Target, an antibiotic biosynthesis monooxygenase from a Chloroflexia bacterium: MYVRIVRGQPQPEQAEELARRWKEYAAPRLNSAPGFRHGYLSVERTTNRVAGVTVWDNKPGEAVDQTMREFGQQVQDIIAVPPVIEDYEVLAEA

Starting binder, a nanobody: DVQLVESGGGLVQAGGSLRLSCAASGFTFSNYIMYWGRQAPGKGREWVSGIQGLNGFAAYASSVKGRFTISRDNAKNTLYLQMNNLKPEDTALYYCVKEKPGVLQGDVPPDELGYWGQGTQVTVSS

In silico complex, binder last:
């Protein structure tokens, strides 16, 4: 089981718009992807930093990366910095 | 070993265009964020633009947004910067930068973003 964490910075005051587009474009594609379990898009309000957290049965591959490329095109206008993407193997679950 | 070789710099009149290239080797290019940075005379290093390898997210400093376009060709291990409508204030040594993994732009000074190449000079005359 794997967790993908995507850390990013939307433009000022664009975190909610990013979330709206995430729900419209990314979430349906993630929910249809084999091995997808859960996903959240979260914000830290002091810094306006966002974290997308998704949980998978297996390490995300090309199909997930294609979904991210498509979402990237949909949000290109409201992203301030290139996001950092990290994949972690789950060692323990509560 | 990481190698970053920038090219395409030169002298151009204000309003002109240049295209910079960076040939990368010694790492799996597609796995990394790549940046362009620059250093004007008497100033510190400045982040200019960046592009994610996996999903192609691109971002720009406010001073260049709308004029510069970053792109990459992962099959050729090459990073590009198309610079249009150049201004005298764009005069700088331009560097290709390989990210330090896990470091988000803005969280550290530009010098700490990763590995910087040797640079290519861009000079914009008025």

The site spans the target's strands around Arg7, Arg49 and Val84, a helix carrying Met68, Arg69 and Gly72, and a loop running from Gln76 to Pro83. All structures and binding effects here come from computation rather than measurement. Residues are numbered sequentially, without an antibody scheme. Each trial mutates the template, meaning the best design so far.

## Trial 1

If G102D goes into the binder, is the modelled complex more or less stable?

Prediction: Much less stable. Gly102 in CDR3 makes a backbone hydrogen bond to target Arg7. With aspartate, the binder has no reliable pose, so there are no new contacts to interpret. The spot may lack room for a side chain.

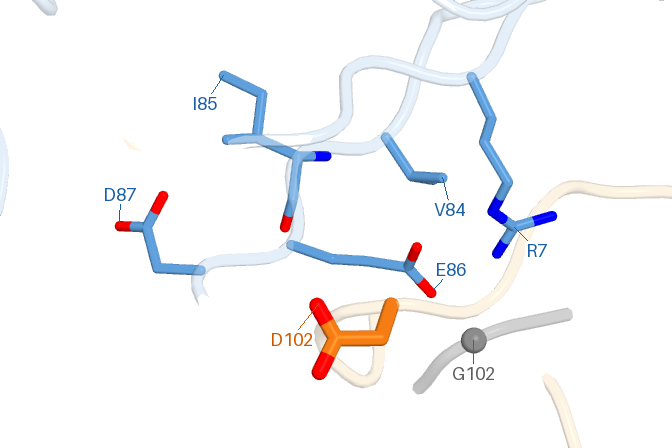
G102D near target Arg7 and Glu86, with the old side chain gray, the new one orange and target residues blue. The close-ups each come from a single predicted structure, whose polar contacts are dashed; the text goes by what most predictions agree on, which may be fewer bonds.

## Trial 2

Up, down or flat: how does N55R affect predicted binding?

Prediction: Flat. Asn55 in CDR2 rests against target Met68 and Arg69. Arginine keeps Met68, reaches Ile85 and forms a salt bridge with Asp65, but brings its positive charge close to the target's Arg4. Attraction and repulsion may cancel.

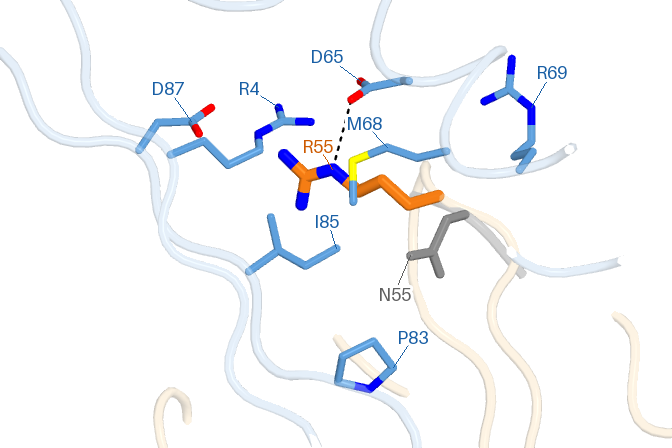
N55R with target Arg4, Asp65, Met68 and Ile85.

## Trial 3

Is the Q105Y variant expected to bind less or more avidly than the template?

Prediction: Less avidly. Glutamine and tyrosine at this CDR3 position both lean on target Val81. The ring finds no new partner, and the contacts leave the decline unexplained.

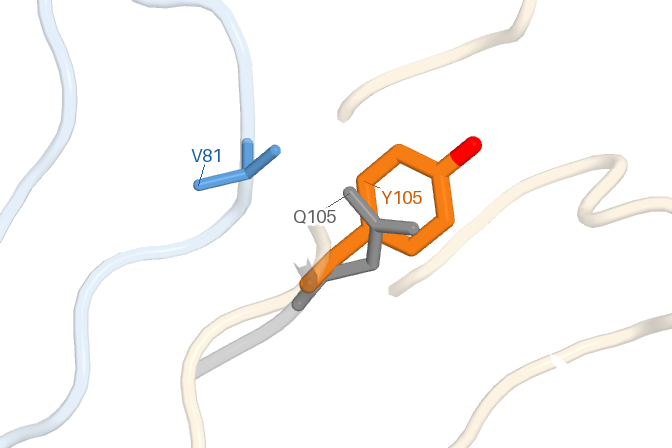
Q105Y beside target Val81.

## Trial 4

Is predicted binding increased, decreased or unchanged by F57I?

Prediction: Greatly increased. Phe57 in CDR2 sits between the target's helix and loop, against Gly72, Val75, Ile79 and Pro83. Isoleucine gives up Val75 and keeps the rest. A compact, branched hydrophobic group probably fits this space better than a broad ring. F57I joins the template.

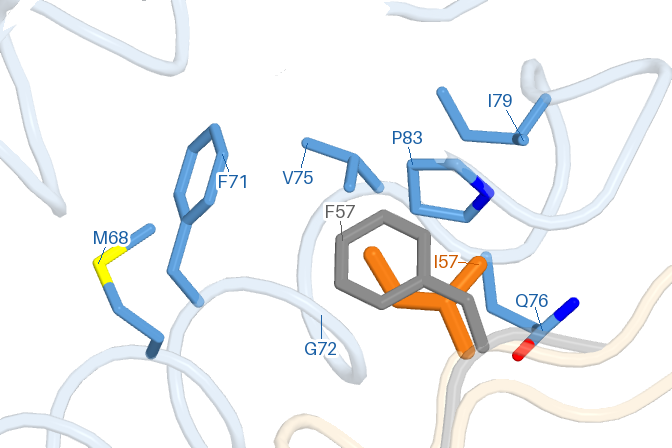
F57I among target Gly72, Val75, Ile79 and Pro83.

## Trial 5

Is A58Q tolerated without loss of predicted affinity?

Prediction: Yes, with affinity about unchanged. Ala58 in CDR2 hydrogen-bonds to target Gln76 through its backbone, which glutamine does equally well. Binder Leu54 loses touch with target Asp65 at no evident cost. The template keeps alanine.

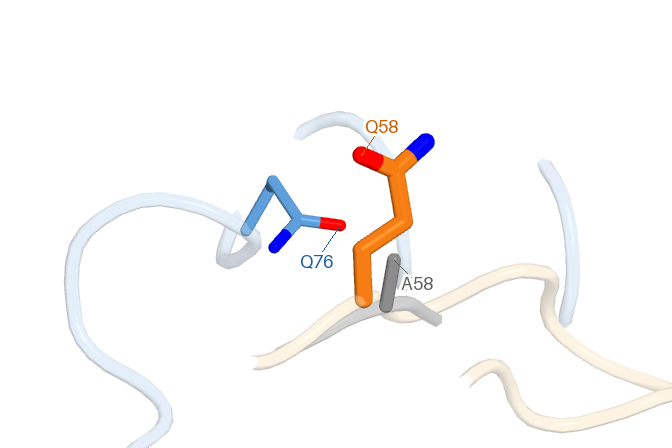
A58Q beside target Gln76.

## Trial 6

Is modelled binding better after A58S, or not?

Prediction: Not better; about the same. Serine keeps the backbone bond to target Gln76 and adds a side-chain hydrogen bond to it. That bond may merely replace one to water, giving little net benefit.

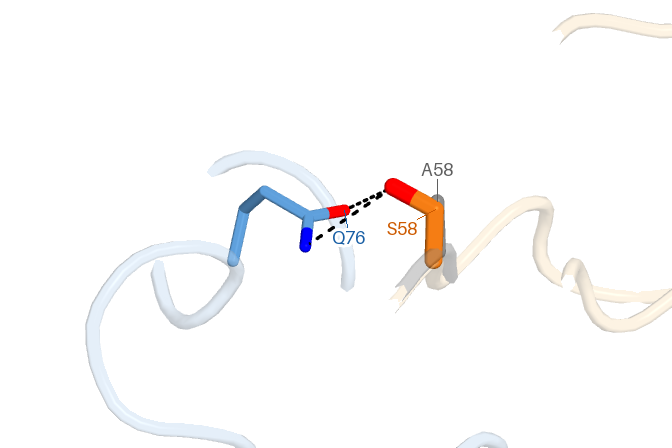
A58S beside target Gln76.

## Trial 7

Would A59Y make the modelled complex more or less stable?

Prediction: Less stable. Ala59 in CDR2 lies on target Val81 and Pro82, whereas tyrosine spreads from Ile79 through Pro83. Despite some gains elsewhere, binder Ile57 loses Ile79 and Pro83, and binder Gln52 no longer packs against Pro83. The ring seems to displace well-seated neighbours.

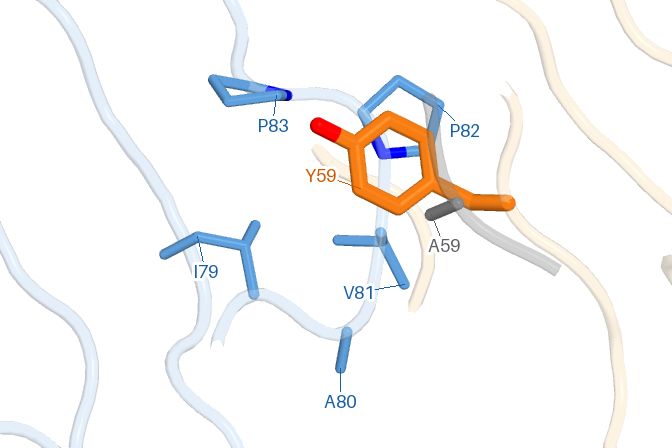
A59Y along the target loop from Ile79 to Pro83.

## Trial 8

Does I51L send predicted binding up or down, or leave it flat?

Prediction: Flat. Either side chain at this CDR2 position only grazes target Pro82, so the exchange probably matters little to the interface. Binder Gln52 stops packing against target Pro83 without a noticeable penalty.

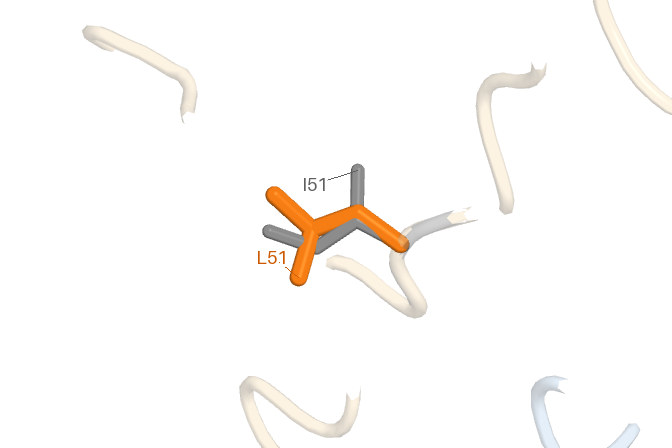
I51L, with no target residue near enough to be drawn.

## Trial 9

Compared with the template, is the I33P variant expected to bind less or more avidly?

Prediction: Far less avidly. Ile33 in CDR1 covers target Pro82 and Val84. With proline, no dependable binding arrangement emerges. Proline is shorter, restricts the backbone and lacks an amide hydrogen, so it may disturb both the packing and the nanobody's local fold.

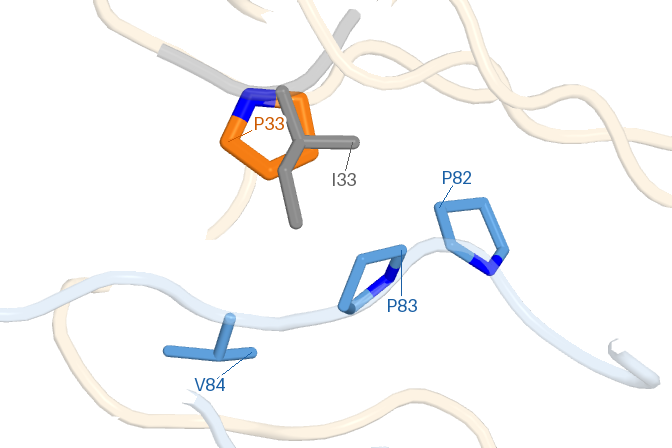
I33P near target Pro82, Pro83 and Val84.

## Trial 10

How would you classify predicted binding after N55W: increased, decreased or unchanged?

Prediction: Increased. In the current template, Asn55 touches only target Met68. Tryptophan bridges helix and strands, lying against Arg4, Val6, Asp65, Met68, Arg69 and Ile85, and hydrogen-bonds to Asp65. Binder Gln52 loses its hydrogen bond to the backbone of target Pro83, but the broad packing apparently outweighs this. Unlike arginine, tryptophan also brings no charge near Arg4. N55W is carried forward.

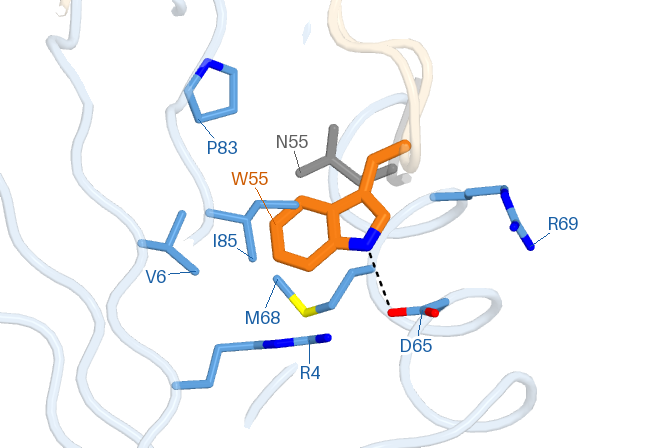
N55W among target Arg4, Val6, Asp65, Met68, Arg69 and Ile85.

## Trial 11

Can the template take Q52E without losing predicted affinity?

Prediction: Yes, and affinity even improves. Glutamate at this CDR2 position lies on target Pro83 and Ile85, just as glutamine does. Elsewhere, the binder's framework Lys65 gains a hydrogen bond to the backbone of target Asp77. Glu52 forms no salt bridge, so its own contacts do not explain the improvement. Q52E enters the template.

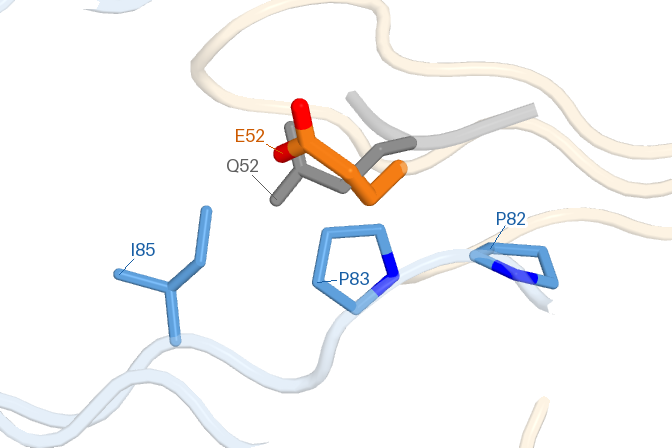
Q52E beside target Pro82, Pro83 and Ile85.

## Trial 12

Is computed binding better after I57Q, or not?

Prediction: No, it is worse. Glutamine retains isoleucine's contacts with target Gly72 and Pro83 but loses Ile79. A polar amide is probably a poor match for this nonpolar space.

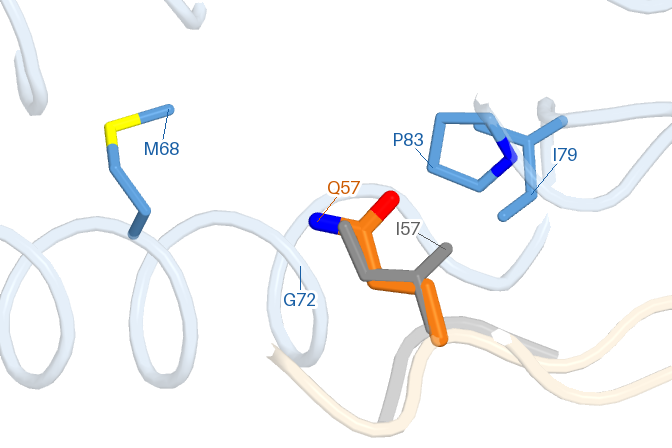
I57Q among target Gly72, Ile79 and Pro83.

## Trial 13

With I57N in the binder, is the modelled complex more or less stable?

Prediction: Much less stable. Asparagine loses both Gly72 and Ile79 on the target, keeping only Pro83. Being polar and shorter than glutamine, it seems to leave the space underfilled as well as chemically mismatched.

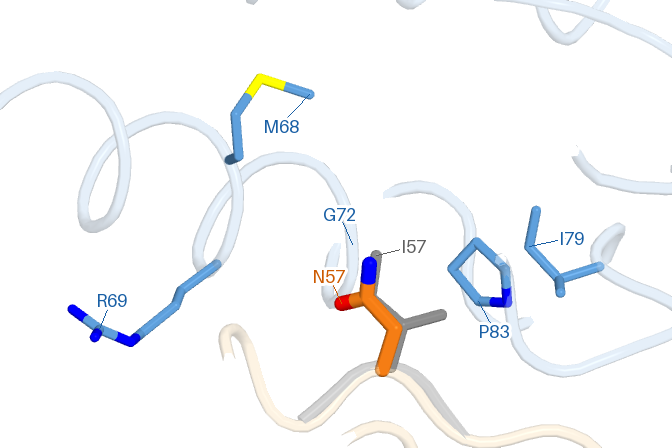
I57N near target Gly72, Ile79 and Pro83.

## Trial 14

Up, down or flat: what does E52Y do to predicted binding?

Prediction: Sharply down. Tyrosine still touches target Pro83 and Ile85, but its neighbours rearrange. Binder Trp55 trades target Arg4 and Arg69 for Phe71, and binder Leu54 leaves Ile85. A new backbone hydrogen bond from binder Gly53 to Arg69 does not compensate. The ring may crowd CDR2, and the lost negative charge may also matter.

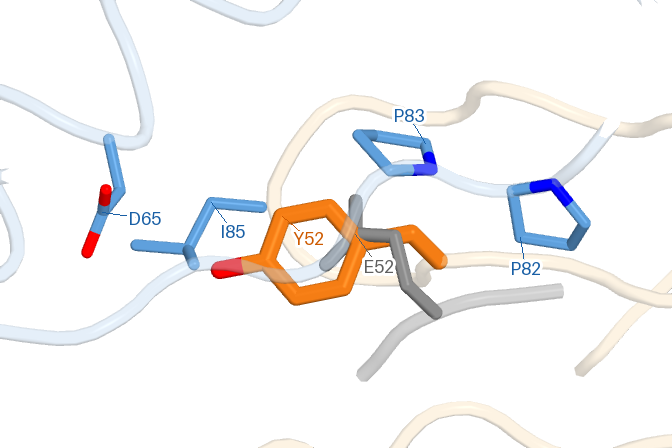
E52Y with target Asp65, Pro83 and Ile85.

## Trial 15

Should the L104A variant bind less or more avidly than the template in the model?

Prediction: Less avidly. Leu104 in CDR3 nestles against target Arg7, Arg49 and Val84, whereas alanine only brushes Arg49. Binder Gln105 picks up Arg49 and Val84, but binder Ile33, Tyr35 and Ile57 lose packing. Leucine's bulk probably steadies the interface by covering the valine and the nonpolar stems of the arginines.

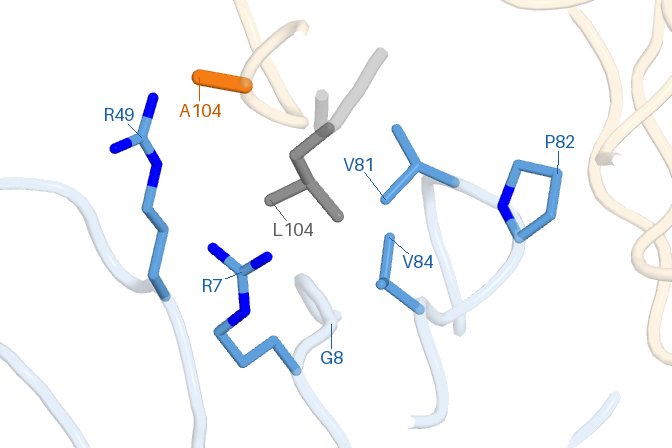
L104A near target Arg7, Arg49 and Val84.

## Trial 16

Does G102Q leave predicted binding increased, decreased or unchanged?

Prediction: Greatly decreased. Glycine's backbone bond to target Arg7 disappears, and glutamine holds no lasting contact with the target. Since neutral glutamine and charged aspartate both fare badly, the likely cause is lack of room or a backbone shape that favors glycine.

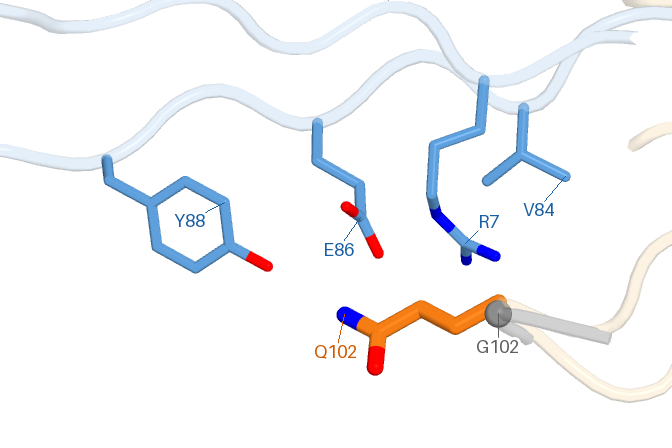
G102Q near target Arg7, Val84 and Glu86.

## The resulting design

The best design carries Q52E/N55W/F57I. It is predicted to bind far better than the starting nanobody, and its interface is modelled with confidence.

Final sequence: DVQLVESGGGLVQAGGSLRLSCAASGFTFSNYIMYWGRQAPGKGREWVSGIEGLWGIAAYASSVKGRFTISRDNAKNTLYLQMNNLKPEDTALYYCVKEKPGVLQGDVPPDELGYWGQGTQVTVSS

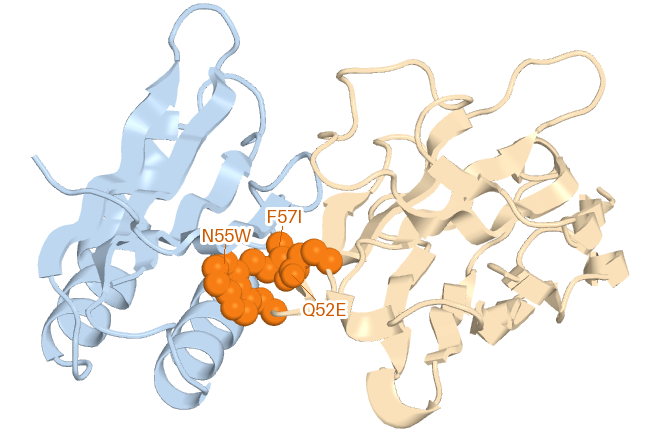
The whole final complex, with the target pale blue, the binder pale orange and the side chains that differ from the start as orange spheres.

## What this target wants

The predictions favor close-fitting hydrophobic packing, much of it from CDR2. Binder position 57 suits a compact aliphatic side chain against target Gly72, Ile79 and Pro83. Position 55 suits a large aromatic that spans helix and strands and can hydrogen-bond to target Asp65. At position 52, glutamate does best of the residues tried, for reasons the contacts leave open.

The predictions also favor keeping binder Ile33 over target Pro82 and Val84, Leu104 against the target's arginines and Val84, and Gly102 with its backbone bond to Arg7. Binder Tyr35 on target Pro82, Leu54's backbone bond to Arg69 and Asp107's salt bridge to Arg49 are present in both the starting and final designs, though untested by mutation. Positions 51 and 58 tolerate the changes tried but gain nothing.

The changes to avoid, according to the models, are tyrosine at 52, 59 or 105, polar amides or a return to phenylalanine at 57, proline at 33, trimming Leu104 and replacing Gly102. Extra contacts alone do not assure better predicted binding, especially when they cost a neighbour its packing.